The target is a TNT domain-containing protein from Streptomycetaceae.

Target sequence: MAETVAGRAARTLRSGQLVDLFGSGRGNFLAPAGTPYAKRAIPPSNLEAHDAAYPVSYHLHRVITPFTVEAGPIRPWFGQPGLGLQYMTSTRIPDLVASKLLQTLN

Starting nanobody, numbered sequentially along its chain: QVQLQESGGGLVQAGGSLRLSCAASGSDVSDYFMGWYRQAPGKQREFVAISDTTRTFYAGSVKGRFTISRDNAKNTVYLQMNSLEPEDTAVYYCNVVNSTSLYWGQGTQVTVSA

Co-folded model of the target and the binder:
Amino acid sequence: MAETVAGRAARTLRSGQLVDLFGSGRGNFLAPAGTPYAKRAIPPSNLEAHDAAYPVSYHLHRVITPFTVEAGPIRPWFGQPGLGLQYMTSTRIPDLVASKLLQTLN
Amino acid sequence: QVQLQESGGGLVQAGGSLRLSCAASGSDVSDYFMGWYRQAPGKQREFVAISDTTRTFYAGSVKGRFTISRDNAKNTVYLQMNSLEPEDTAVYYCNVVNSTSLYWGQGTQVTVSA
Repeated sequence: MAETVAGRAARTLRSGQLVDLFGSGRGNFLAPAGTPYAKRAIPPSNLEAHDAAYPVSYHLHRVITPFTVEAGPIRPWFGQPGLGLQYMTSTRIPDLVASKLLQTLN
Repeated sequence: QVQLQESGGGLVQAGGSLRLSCAASGSDVSDYFMGWYRQAPGKQREFVAISDTTRTFYAGSVKGRFTISRDNAKNTVYLQMNSLEPEDTAVYYCNVVNSTSLYWGQGTQVTVSA
């Protein structure tokens, strides 16, 4: 789990906004789409598949219906500068897609 | 507005190689993620590879055989495909994305014969 540099704050993601993540797609962390990898401070192990049924991939979504996340900058970690914006959702990404809050684009 | 044009598709025998190109016009896309996807008949589109300015990431099924690269001076992304298998047969699409915009190419057909 990535840590923020400053305190997290509630933010509402707006309809039409693009967000993405690397991993299985079943977690609860997103970033503004296209946030450079170095700003995400992702552990290298998160890019390795642990379960063949849920392969690690790049996932891209559009916000359909506005919803609230905890937002904050990612602190430097794993030899990466971090400081990208991270969104922590209250439910898992597949639930957000099933509820039509997010639309999968890729 | 960005327009994407794929090229380099075609028919190749199993074990062969192809290099796909995707040229962007309309705006500089050097700050975008650039990606490749593919869709076989009757299947959902699947992720193949993505690049930012410093890192690449691949689907497990193509890792070690395919290489994505970009030439920002030419506003172009490439996919070098080696050791091709019949299962790689699909229409290949490129895209570019940032936090507000997503653009797709029209696709190029790759057919790998046994």

All structures and binding changes described here are computed predictions, not measurements.

The first variant, F33M with N98T, is predicted to bind far less well than the starting nanobody, which remains the template. In CDR1, the binder's F33 lies against target F22, Y58 and the G34–P36 loop. Methionine keeps only G34 and Y58, suggesting that a flexible chain covers this surface less well than a flat ring. Position 98 in CDR3 makes little contact either way, but the neighboring S99 loses its backbone hydrogen bonds to target L18 and A33.

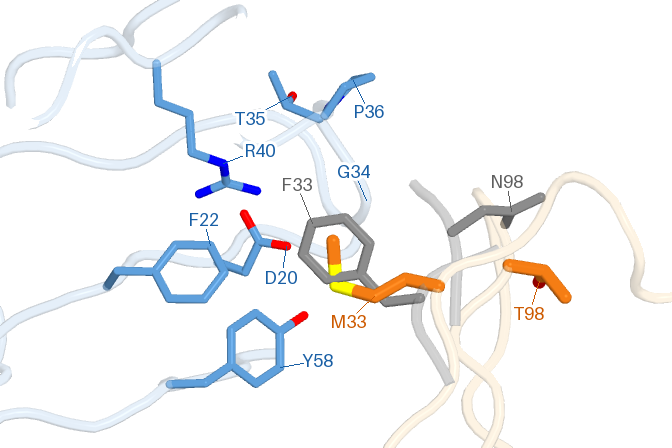
F33M and N98T near target F22, G34, P36 and Y58, with old side chains in gray, new ones in orange and target residues in blue. Only one of the repeated predictions is pictured each time, with dashes for its possible hydrogen bonds; some don't hold up in repeat predictions, and the text doesn't count them.

In the model, F33H, S99V and T100V leave the binder much worse at binding the target, with no reliable placement. Histidine is smaller and more polar than the phenylalanine it replaces. The two β-branched valines may also disturb CDR3, where the template's S99 bonds to the target through its backbone and T100 only grazes target L18.

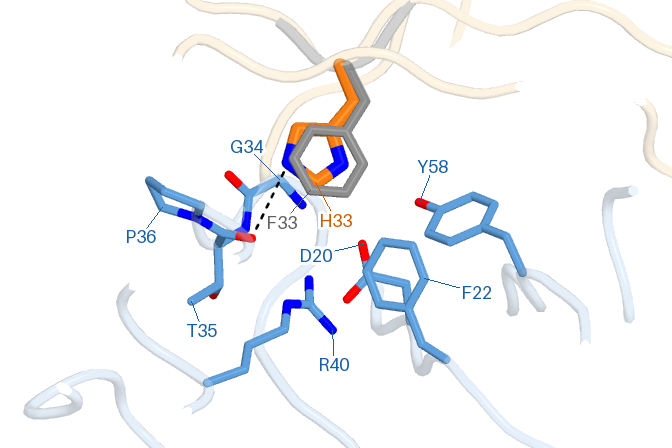
F33H near target F22, G34, P36 and Y58.

F33L, F57D and N98I render the binder far less potent in the prediction, and its position is again uncertain. Leucine keeps position 33 hydrophobic but lacks the ring. In CDR2, aspartate puts a charge where F57 rests against target F22 and L47, a nonpolar patch that probably offers little to repay the loss of surrounding water.

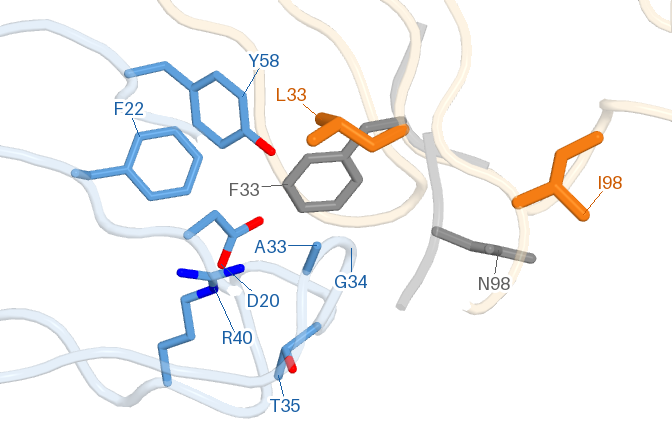
F33L and N98I, laid onto the template's pose, near target F22, A33, G34 and Y58.

For F33Y with N98V, the predicted verdict is much worse, and the model cannot settle on a complex. Tyrosine adds only a hydroxyl to the binder's F33, which may have no room between the target's loop and aromatic residues. However, every variant so far that alters F33 also alters CDR3, so the hydroxyl cannot be blamed alone.

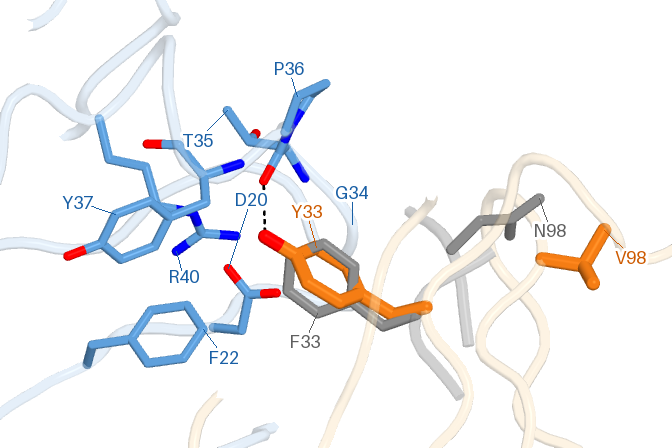
F33Y and N98V near target F22, G34, P36 and Y37.

With D52W, R55M and V97F, the binder is expected to hold the target far less firmly, and no dependable pose emerges. In the template, CDR2 residue D52 hydrogen-bonds to the backbone of target Y37, while R55 lies along that tyrosine. Tryptophan cannot accept such a bond as a carboxylate does. Phenylalanine also adds considerable bulk where the binder's V97, in CDR3, meets target L60.

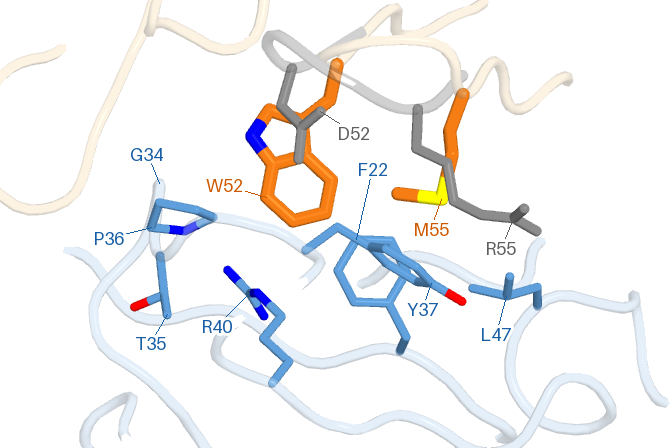
D52W and R55M near target F22, P36, Y37 and L47.

With N98F and L102I, the modelled complex seems much more loosely bound. The binder's I102 still touches target L60 and L105, and F98 merely brushes target L18. The losses lie elsewhere: binder S99 gives up its hydrogen bond to target L18 and its contact with P32, and framework R45 loses its bond to the backbone of target L105. A small displacement of CDR3 could account for this.

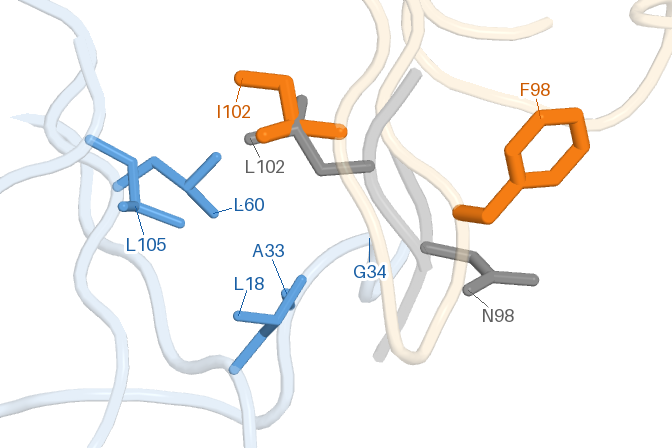
L102I and N98F near target L18, A33, L60 and L105.

The pair V97Y and S99N falls far short of the template in predicted binding and yields no trustworthy arrangement. Like phenylalanine before it, tyrosine may crowd the space between binder position 97 and target L60. Asparagine could in principle keep the backbone bonds of S99, so its role is unclear.

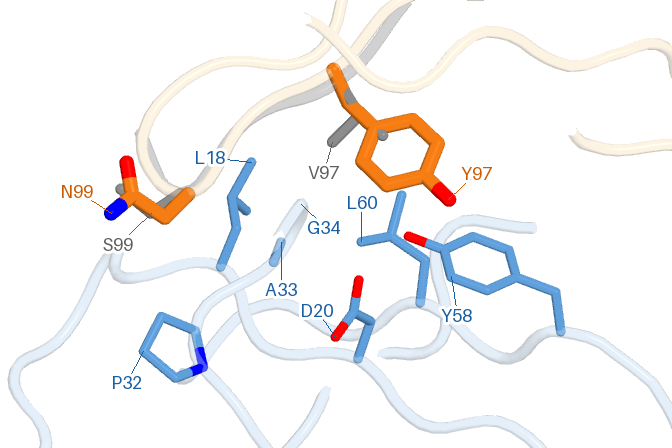
S99N and V97Y, laid onto the template's pose, near target L18, P32, A33 and L60.

In the model, I50H, D52P and S101K appear to make binding much weaker, leaving the binder's position unresolved. Histidine brings polarity to the hydrophobic contact between CDR2 residue I50 and target Y58. Proline removes the carboxylate that bonds to target Y37 and constrains the loop. The binder's S101 hardly meets the target, so the contacts say little about the lysine.

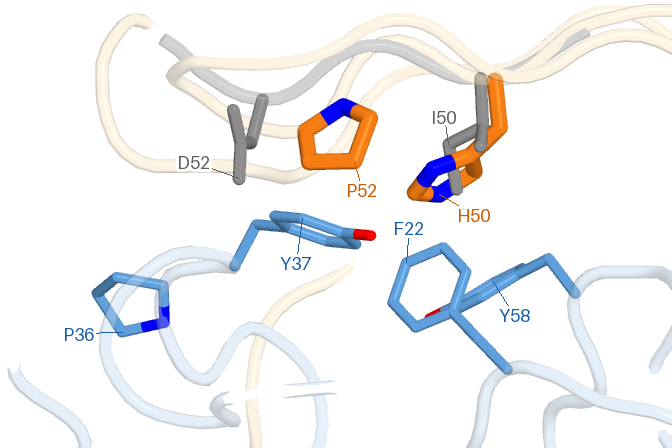
I50H and D52P near target F22, P36, Y37 and Y58.

F33Q, R55L and N98M make the binder far less potent, as computed. The binder's Q33 gains a hydrogen bond to target Y58 but abandons F22, T35 and P36. L55 reaches target F22 as well as Y37, while M98 makes no lasting contact. Meanwhile, binder V97 leaves target L60, and framework Y37 and R45 lose their hydrogen bonds to the target's C-terminal end. The new contacts apparently do not make up for those lost.

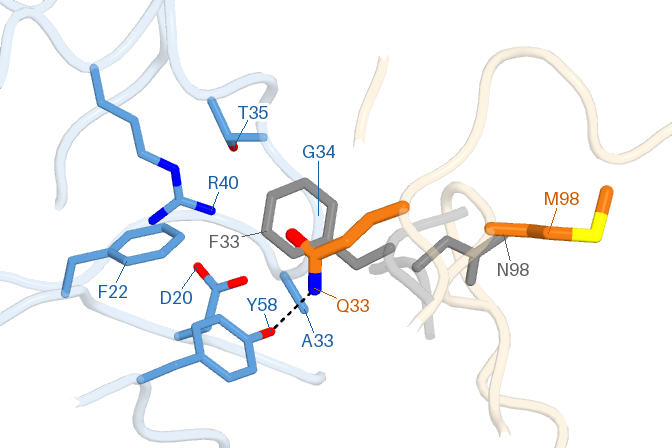
F33Q and N98M near target F22, G34, T35 and Y58.

For F57R, S101D and L102I, the prediction is weaker binding, in a different pose. The binder's R57 now hydrogen-bonds to the backbone of target R8, I102 lies against target P73, G84 and L85, and D101 skims L85. As with aspartate, a charge at position 57 may be unsuited to the original nonpolar patch.

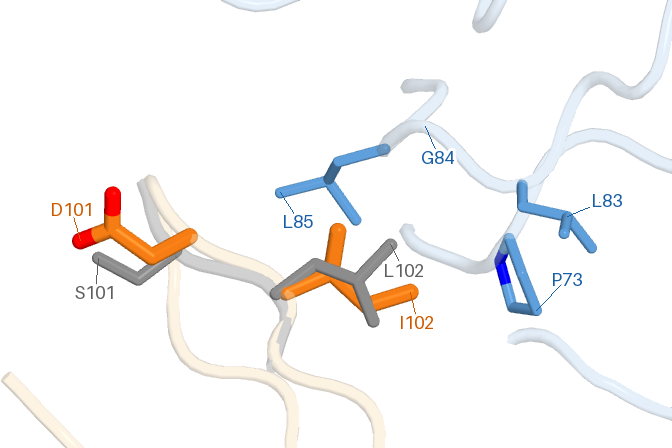
L102I and S101D, with the template laid onto the new pose, near target P73, G84 and L85.

With F57L, S99R and T100N, the binder is predicted to hold the target more firmly, and this variant becomes the template. Its L57 keeps target F22 and exchanges L47 for V56 and S57, so a smaller hydrophobic side chain seems to fit here. R99 retains target P32 and the backbone bond to A33, though not the bond to L18, which N100 only grazes. Binder W104 also gains contact with target N106. No single substitution can be given the credit.

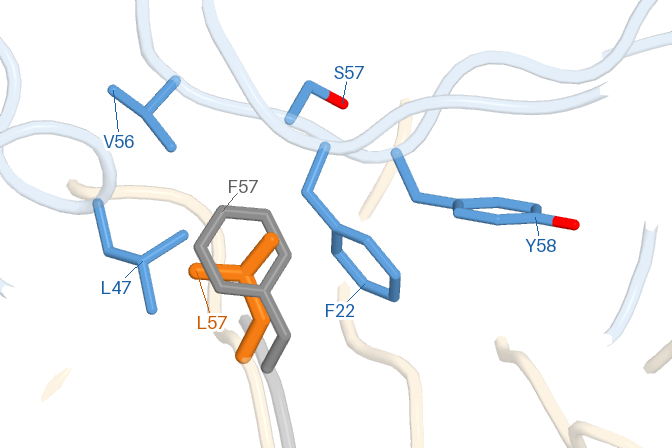
F57L near target F22, L47, V56 and S57.

With F33A, V97M and S101G, the computed complex seems far looser than the new template and has no well-defined pose. Alanine strips away the ring that spans target F22, Y58 and the G34–P36 loop. Methionine lengthens binder position 97, which now meets target Y58 as well as L60, and glycine may make CDR3 more flexible.

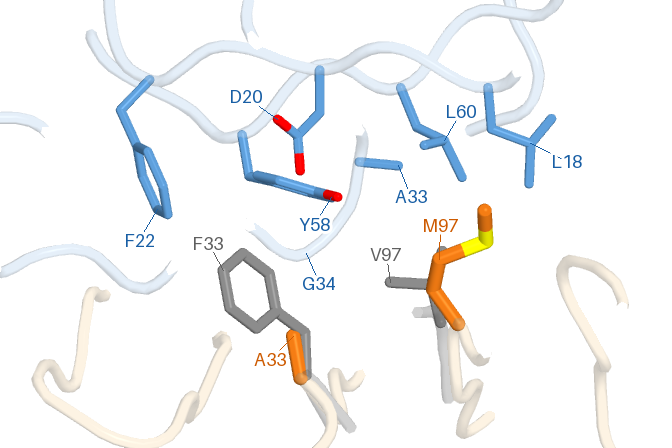
F33A and V97M, laid onto the template's pose, near target F22, G34, Y58 and L60.

The set L57I, N98G and N100S underperforms the template by a wide predicted margin and cannot be placed with confidence. Isoleucine branches closer to the backbone than leucine and may fit differently against target F22, V56 and S57. The two asparagines barely reach the target, so any cost of replacing them may lie in the shape of CDR3.

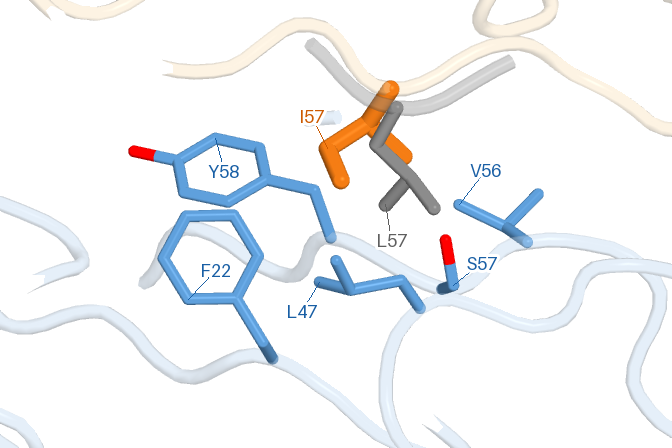
L57I near target F22, V56, S57 and Y58.

In the model, R55Y and S101L leave the binder better at binding the target, and both pass into the template. Where R55 meets only target Y37, tyrosine also reaches F22 and L47, taking over the F22 contact from binder L57. A broad ring plausibly suits this aromatic and aliphatic cluster. L101 only brushes target L18, but binder N100 now hydrogen-bonds to that residue's backbone, and F33 gains target R40. Either substitution may contribute.

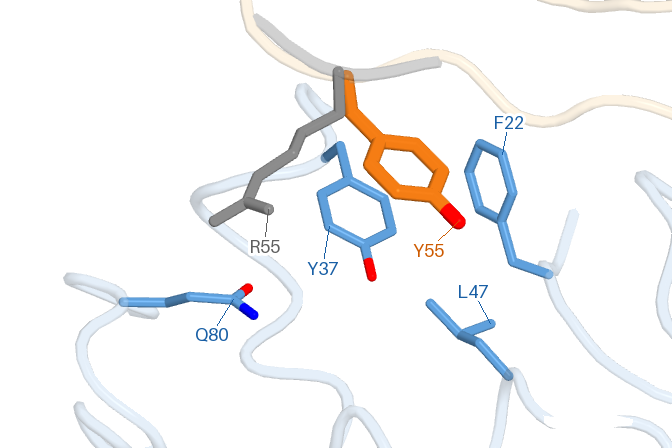
R55Y near target F22, Y37 and L47.

F33M, T54S and N100S render the binder less potent in the prediction. Methionine keeps target F22, G34 and Y58 but loses T35, P36 and R40, again covering less than phenylalanine. Serine at binder position 100 loses the hydrogen bond to target L18, perhaps because it is too short. Position 54 in CDR2 stays at the fringe, near target Y37 and A38.

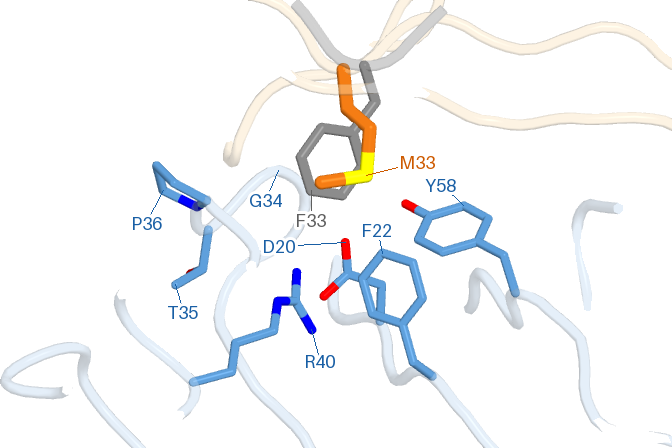
F33M near target F22, T35, P36, R40 and Y58.

For D52E, Y55N and V97L, the predicted result is much worse. The binder's E52 preserves the bond to the backbone of target Y37, and L97 keeps L60 while adding A33. N55, however, retains only target L47, giving up F22 and Y37. Binder F33 also loses target R40, and framework Y37 loses its hydrogen bond to target N106. The missing ring at 55 is a plausible cause, though the longer side chains at 52 and 97 may also shift the fit.

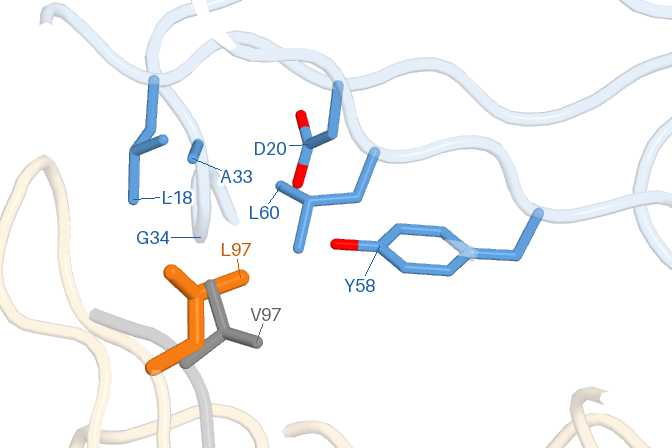
V97L near target A33, Y58 and L60.

The best design carries R55Y, F57L, S99R, T100N and S101L. It is predicted to bind far better than the starting nanobody, with moderate confidence in the modelled interface.

Final sequence: QVQLQESGGGLVQAGGSLRLSCAASGSDVSDYFMGWYRQAPGKQREFVAISDTTYTLYAGSVKGRFTISRDNAKNTVYLQMNSLEPEDTAVYYCNVVNRNLLYWGQGTQVTVSA

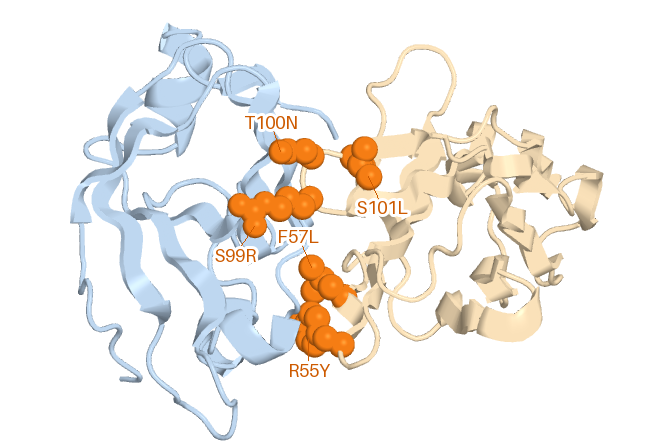
The final complex, with the target in pale blue, the binder in pale orange and the side chains that differ from the start as orange spheres.

For this target, the predictions favor a hydrophobic, partly aromatic binding face with hydrogen bonds around it. Phenylalanine at binder position 33 covers target F22, Y58, R40 and the G34–P36 loop, and tyrosine at 55 spans target F22, Y37 and L47. Aliphatic side chains complete the face: I50 against target Y58, L57 against V56 and S57, a compact V97 against L60, and L102 against L60 and L105. The polar contacts to keep run from binder D52 to the backbone of target Y37, from N100 to the backbone of target L18, and from framework Y37 to target N106.

The predictions disfavor replacing the binder's F33, enlarging V97, charging position 57, or exchanging I50, D52 or L102. They also favor keeping N98, which hardly touches the target yet may support CDR3, since every variant that replaces it fares far worse. Because all substitutions are tested in combination, these preferences are inferences from recurring patterns.